The target is a mandelate racemase/muconate lactonizing enzyme N-terminal domain-containing protein from unclassified Elusimicrobiota, possibly one domain of it: MLTDIKIKEIRVDFKEEKFRLPLKFGTGVIKYITLMTAKAVVENGRGKVAEGYGNILLSDIWGFPSTCLTHEERDKAMRQVGIAYANLVENHREISHPINIYLETKTELGGISESVSKKLNLKEEMPLLGALVCASPIDAALHDAFGKVNEISTYDGYGPKFMDKHLGYLLGQKYKGKYIANLQ

The starting design is a 67-residue minibinder with three helices: RSDLSERILASDAALFAIFDPVKSKKKLDEDDKEEILKIALKIFRDDDKNGYPVMGFSVVLALLEDR

Modelled complex:
Amino acid sequence: MLTDIKIKEIRVDFKEEKFRLPLKFGTGVIKYITLMTAKAVVENGRGKVAEGYGNILLSDIWGFPSTCLTHEERDKAMRQVGIAYANLVENHREISHPINIYLETKTELGGISESVSKKLNLKEEMPLLGALVCASPIDAALHDAFGKVNEISTYDGYGPKFMDKHLGYLLGQKYKGKYIANLQ
Amino acid sequence: RSDLSERILASDAALFAIFDPVKSKKKLDEDDKEEILKIALKIFRDDDKNGYPVMGFSVVLALLEDR
């Protein structure tokens, strides 16, 4: 589709943030946390170029809970998974919708997580949820860039006009013929 | 002070709370998934109005698919 995107650049940045009021979350208290920011530069089939952004707090307490790994060990691992996924996505050459880009790149996320755990000699492997947290700002940046480059609201781009897959491919048969753009 | 960090914290807290049942790996029927997805979309649209989408939508779908 002419609205599909080619990825020109993915950048990620990390900044430590300290909260004024620590947030209790699950079994822990968040006093400070890494803010991960991603930028995506994309081009559509009409030759338009735009930038998109995504953010997440790299919550190890939520995504990588552990009784034996420190915050520093888990944060370092999560940053490295985020960087490795950013590199994978930046090297993605097929022109498609952001959901299709994710579907094609997600198959490598487990391997990225395992490779980082081995490189860092972690005694505990990052669960899939933790890896998904690390991937999330890059995915958000692609969706934001897709809306901007096609001059639409970000989440209006998930109907049959813009994508070839309905929710049935993602969530099951009840969603056959339904699109994200049709949900309130 | 970074107002961005406070907005991201509020959005992450709301999204993480919605996904606690998904994190527990409790089996979800399709009505549960639709309700979670609708709530997530509302949060994403609110974050989009503020210019900083917090969680990737494909990641939300992946969390729901894993059930």

The target site includes a strand (Y53 to L57), nonpolar helical residues (W62, L128, L129, L132, I180, L183) and a polar patch (D139, H143, D144). All structures and binding changes here are computed predictions, with nothing measured at the bench.

Each design is made from, and compared with, the reference, meaning the best design so far. Mutations are always in the binder, and target residues are labelled as such.

## Design 1

Q: What does L9->F/E30->D do to the starting design?

A: Predicted binding is essentially unchanged, so the start remains the reference. Helix 1 gains an aromatic ring and an acid on helix 2 shortens. Neither version is placed reliably on the target, so there are no contacts to compare.

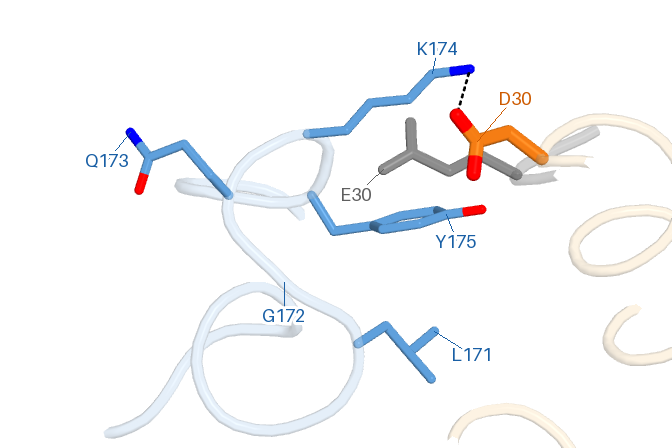
E30->D is shown near target K174 and Y175, with the old side chain gray, the new one orange and target residues blue. These views use one predicted model apiece and draw its polar contacts as dashes; the text counts only contacts that most of the models share.

## Design 2

Q: How does F16->L/D31->N/L37->R fare?

A: It is a poorer predicted binder and is dropped. Helix 1 loses a ring, while helix 2 loses an acid and trades a leucine for a positive charge. With the binding mode still uncertain, contacts cannot explain the decline.

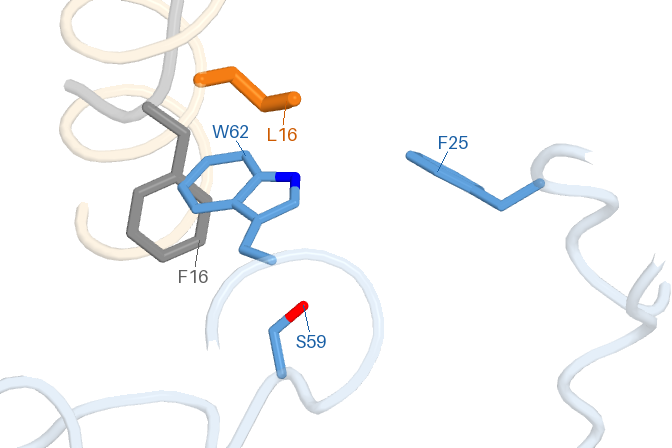
F16->L is shown with target F25, S59 and W62.

## Design 3

Q: What follows from S5->P/D48->H?

A: Predicted binding is stronger, and this becomes the reference. The binder now takes a definite position. P5 on helix 1 rests against target E17, while H48 on helix 2 meets target H143, D144 and T154 and hydrogen bonds to that aspartate. Removing an acid beside target D144 plausibly relieves repulsion, though the proline may also contribute.

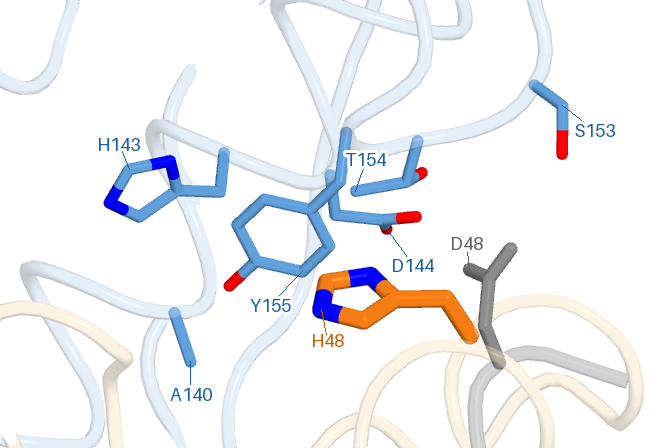
D48->H is shown with target H143, D144 and T154.

## Design 4

Q: What is the effect of G56->S/L64->F/E65->R?

A: It is expected to reduce affinity and is discarded. In the reference, loop residue G56 hydrogen bonds through its backbone to target S136, L64 on helix 3 grazes target L171, and loop residue E65 forms a salt bridge with target K106. The mutant has no reliable placement. Serine may crowd the loop, or arginine may repel the lysine.

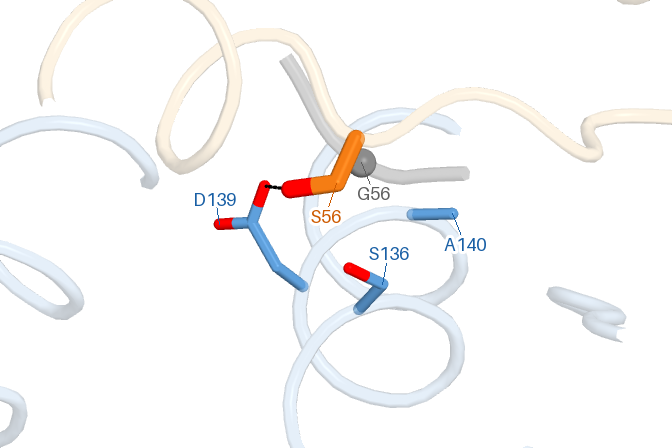
G56->S is shown with target S136, D139 and A140.

## Design 5

Q: How does A13->L/K33->N/L64->M compare?

A: It is predicted to bind worse, so the reference stays. A13 on helix 1 lies against target F25, whereas K33 and L64 only brush target Y175 and L171, respectively. Leucine may be too large for the alanine's space, but the mutant's position is too uncertain to tell.

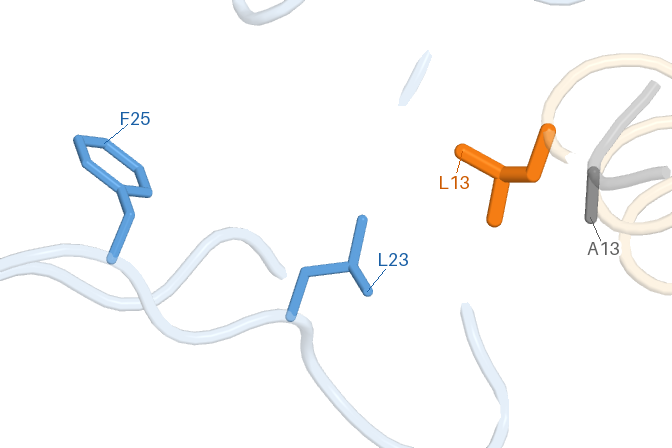
A13->L is shown with target L23 and F25.

## Design 6

Q: What happens with D12->Q/F57->Y/A62->Y?

A: Predicted binding is greatly improved, and all three mutations carry forward. On helix 3, A62 reaches only target L132, while Y62 spreads over target L128, L129 and L132, probably burying more nonpolar surface. On helix 1, Q12 keeps the hydrogen bond to the backbone of target L57 and adds contact with target I56, where a neutral amide may fit better than an acid.

Y57 on helix 3 retains target D139 and H143 as partners but exchanges target I99, Y155 and I180 for Y158. Elsewhere, binder D20 gains a hydrogen bond to target W62. No single mutation can take the credit.

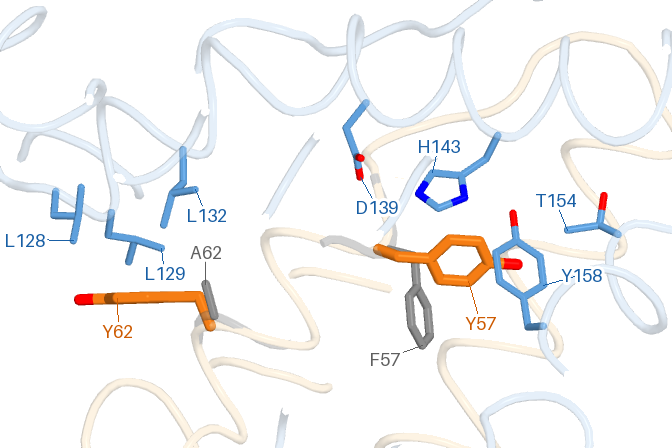
F57->Y/A62->Y is shown with target L128, L129, L132, H143 and Y158.

## Design 7

Q: Where does I8->F/F19->W/S58->K lead?

A: Predicted binding is much weaker, and the design is rejected. In the reference, I8 on helix 1 nestles against target L35, N55 and L57, and binder F19 skims target W62. S58 on helix 3 touches target Y102 and hydrogen bonds to target D139. All three replacements are larger and the binder loses its defined position, which suggests crowding.

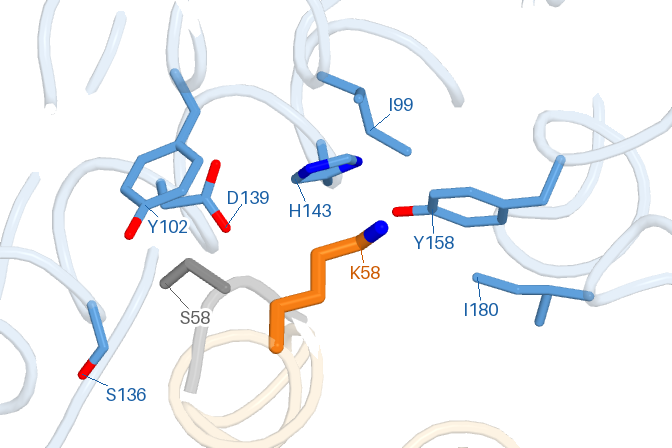
S58->K is shown with target Y102, S136 and D139.

## Design 8

Q: What does I8->E/L41->I do?

A: It gives a far poorer predicted binder and is not kept. I41 on helix 2 meets target I180 and L183 just as leucine does. E8 keeps target L57 but loses target L35 and N55, and the hydrogen bond from binder D20 to target W62 disappears. A charge against this largely nonpolar patch is the likelier cause.

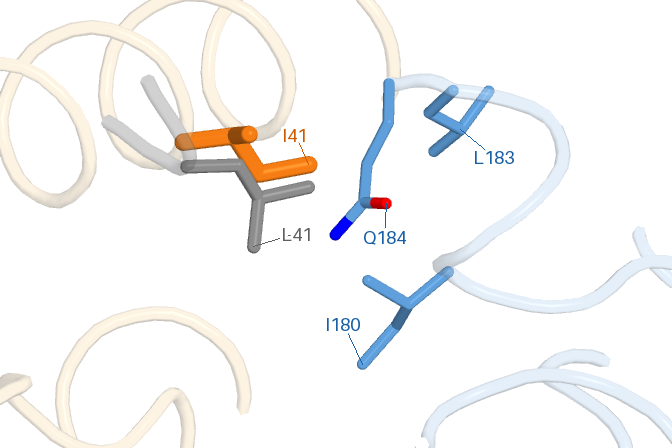
L41->I is shown with target I180, L183 and Q184.

## Design 9

Q: How does R45->K/P53->V/S58->P turn out?

A: Predicted binding is reduced, and the reference holds. K45 on helix 2 keeps target Y155 but no longer reaches target Q184. Loop residue V53 preserves backbone bonding to target N55 and adds target G54 and A140. P58 gives up hydrogen bonding to target D139 while gaining target L132 and S136. Binder H48 also loses its packing against target H143 and D144, so the losses may outweigh the gains.

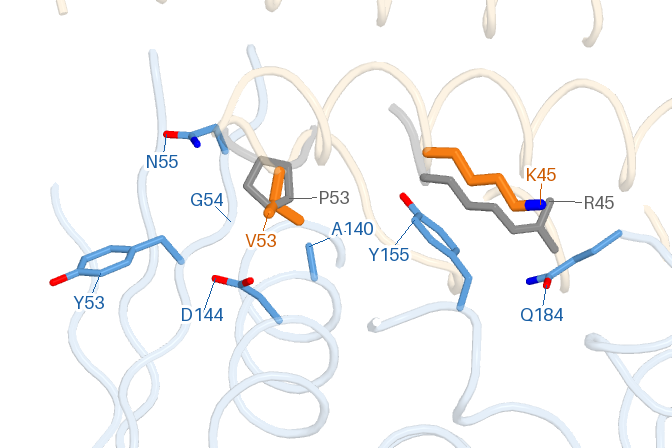
R45->K/P53->V is shown with target Y53, N55, Y155 and Q184.

## Design 10

Q: What comes of E34->R/Y57->R?

A: The pair is expected to reduce affinity sharply and is dropped. R34 on helix 2 still touches target L183 but brings a positive charge near target K178. R57 adds hydrogen bonds to target T154, Y155 and Y158, yet binder I8 loses target L35. Repulsion and the cost of partly burying an arginine may exceed what the new bonds return.

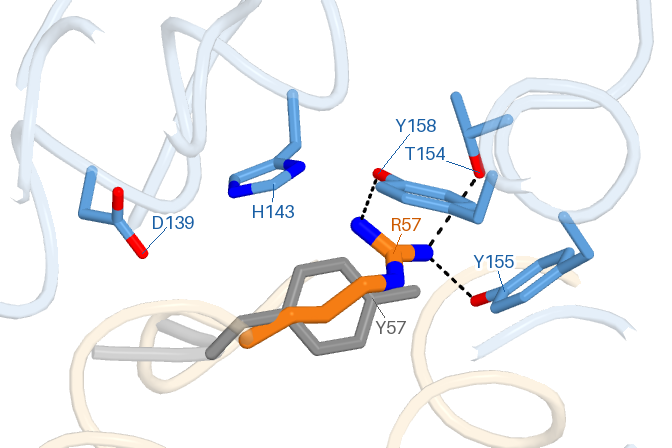
Y57->R is shown with target T154, Y155 and Y158.

## Design 11

Q: How does K23->Y/P53->N/Y62->V fare?

A: It is predicted to bind far worse and is discarded. Y23 on helix 1 keeps target L129 but loses the lysine's packing and hydrogen bond with target W62. N53 replaces proline's packing against target Y53 and D144 with hydrogen bonds. V62 leaves target L128, L129 and L132 for target Y102 and K106. Lost packing at several places is a plausible explanation.

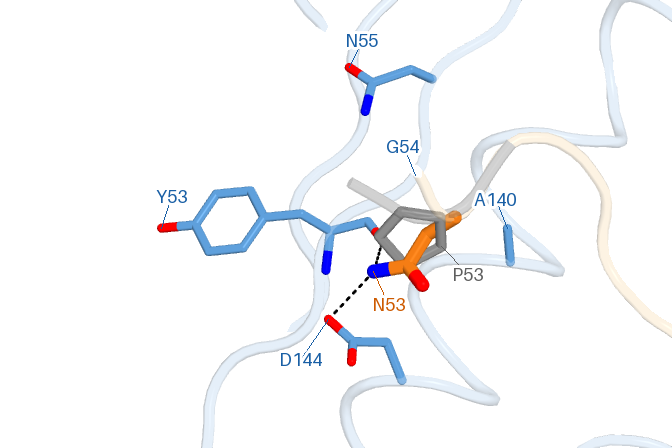
P53->N is shown with target Y53, N55 and D144.

## Design 12

Q: What is the result of F16->Y/E30->Q/V54->N?

A: Predicted binding is greatly reduced, leaving the reference in place. Y16 keeps target W62 and adds target S59. Q30 lies against target K174 and Y175 but lacks glutamate's side-chain hydrogen bond to the tyrosine. Loop residue N54, like valine, makes only glancing contact. These modest changes explain little, although binder I8, D20 and H48 also lose contacts with target L35, W62 and H143, respectively.

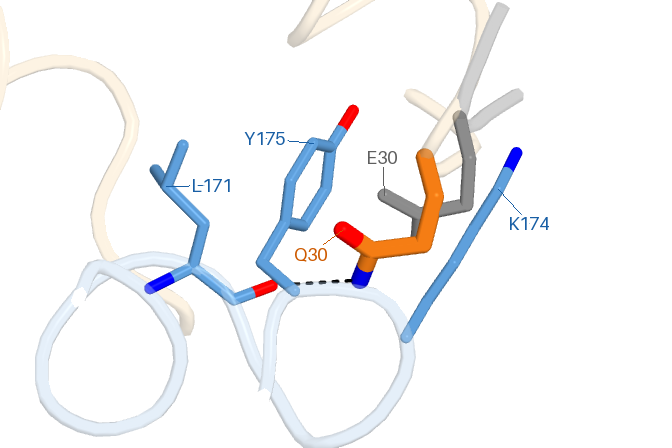
E30->Q is shown with target L171, K174 and Y175.

## Design 13

Q: What happens with E30->K/K38->R/S58->P?

A: This is a better predicted binder and becomes the reference. P58 again trades hydrogen bonding to target D139 for contact with target L132 and S136, and proline may suit this spot near the start of helix 3. R38 on helix 2 keeps target L183. K30 rests on target Y175 without glutamate's hydrogen bonds, close to the like charge of target K178. Since S58->P also appears in design 9, the outcome seems to depend on the accompanying mutations.

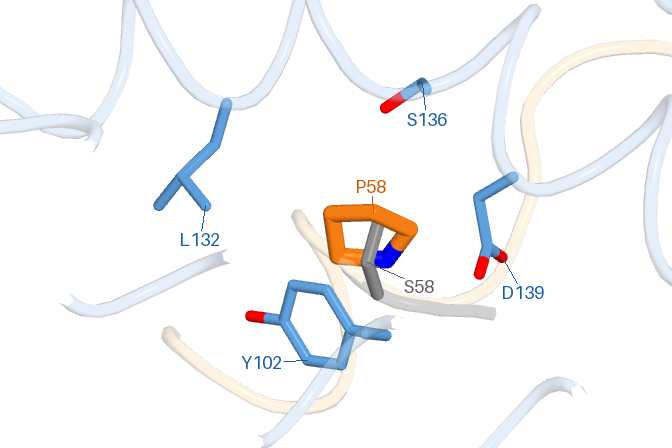
S58->P is shown with target Y102, L132, S136 and D139.

## Design 14

Q: How does K30->I/E34->Y/L63->W compare?

A: Predicted binding is far weaker, so none of these is kept. I30 and Y34 cover more of the target around L171 and Y175, but the salt bridge from binder E34 to target K178 is gone. W63 on helix 3 touches target L129, as leucine does. Helix 1 loses contacts with target L35 and W62, suggesting that added bulk disturbs the fit elsewhere.

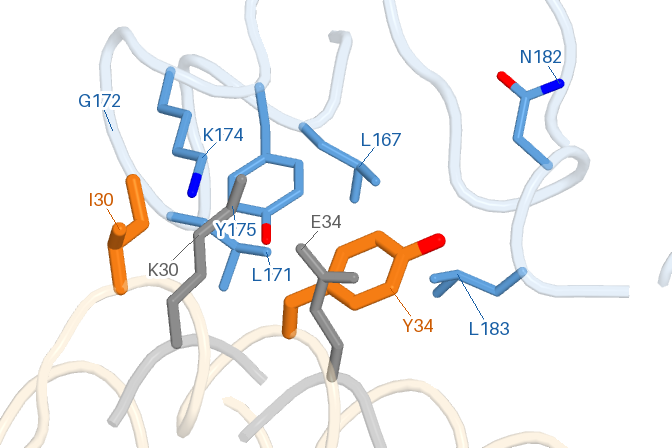
K30->I/E34->Y is shown with target L167, L171, Y175 and L183.

## Design 15

Q: What follows from S11->V/P21->E?

A: Predicted binding stays about the same, and the reference is retained. Neither helix 1 position makes lasting contact with the target before or after mutation, which may explain the tolerance despite some shifted contacts elsewhere.

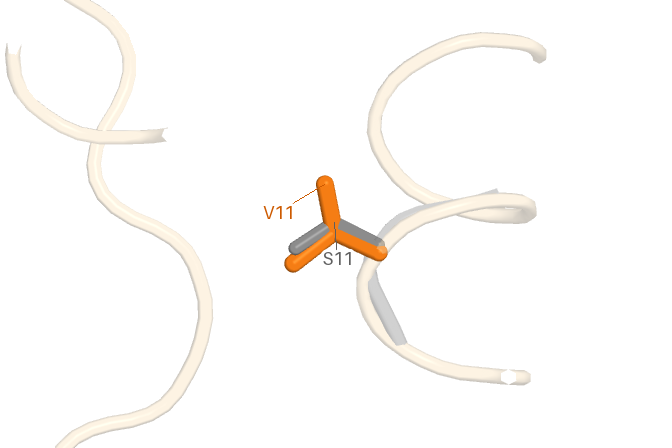
S11->V is shown with no target residue near enough to draw.

## What the target wants

Design 13 is the best overall and a far better predicted binder than the start. It carries S5->P/D12->Q/E30->K/K38->R/D48->H/F57->Y/S58->P/A62->Y: RSDLPERILASQAALFAIFDPVKSKKKLDKDDKEEILRIALKIFRDDHKNGYPVMGYPVVLYLLEDR

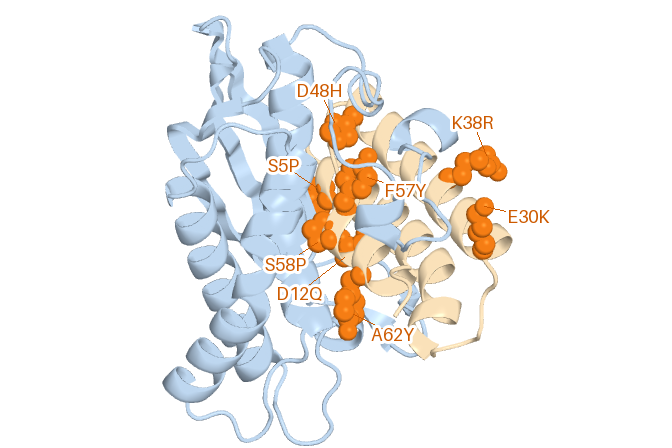
The final complex is shown with the target pale blue, the binder pale orange and side chains that differ from the start as orange spheres.

On helix 1, the predictions favor nonpolar I8 and L9 and a small A13 against the target patch of F25, L35 and L57. Neutral Q12 bonds to the target backbone, while F16, F19, D20 and K23 of the binder surround target W62. On helix 2, they favor acidic E34 near target K178, aliphatic L37 and L41 against target L183, and histidine over aspartate at position 48 beside target D144.

The backbones of loop residues P53 and M55 pair with target N55. On helix 3, the favored set is an aromatic ring at 57, a compact residue at 58 and tyrosine at 62 over the target's leucines.

Because the mutations come in groups, each caution is an inference. The predictions disfavor charge or extra bulk at binder position 8, long basic side chains at 57 or 58, and giving up E34 or Y62. New local contacts are no guarantee of better predicted binding, especially when helix 1 loses its hold on target L35 or W62.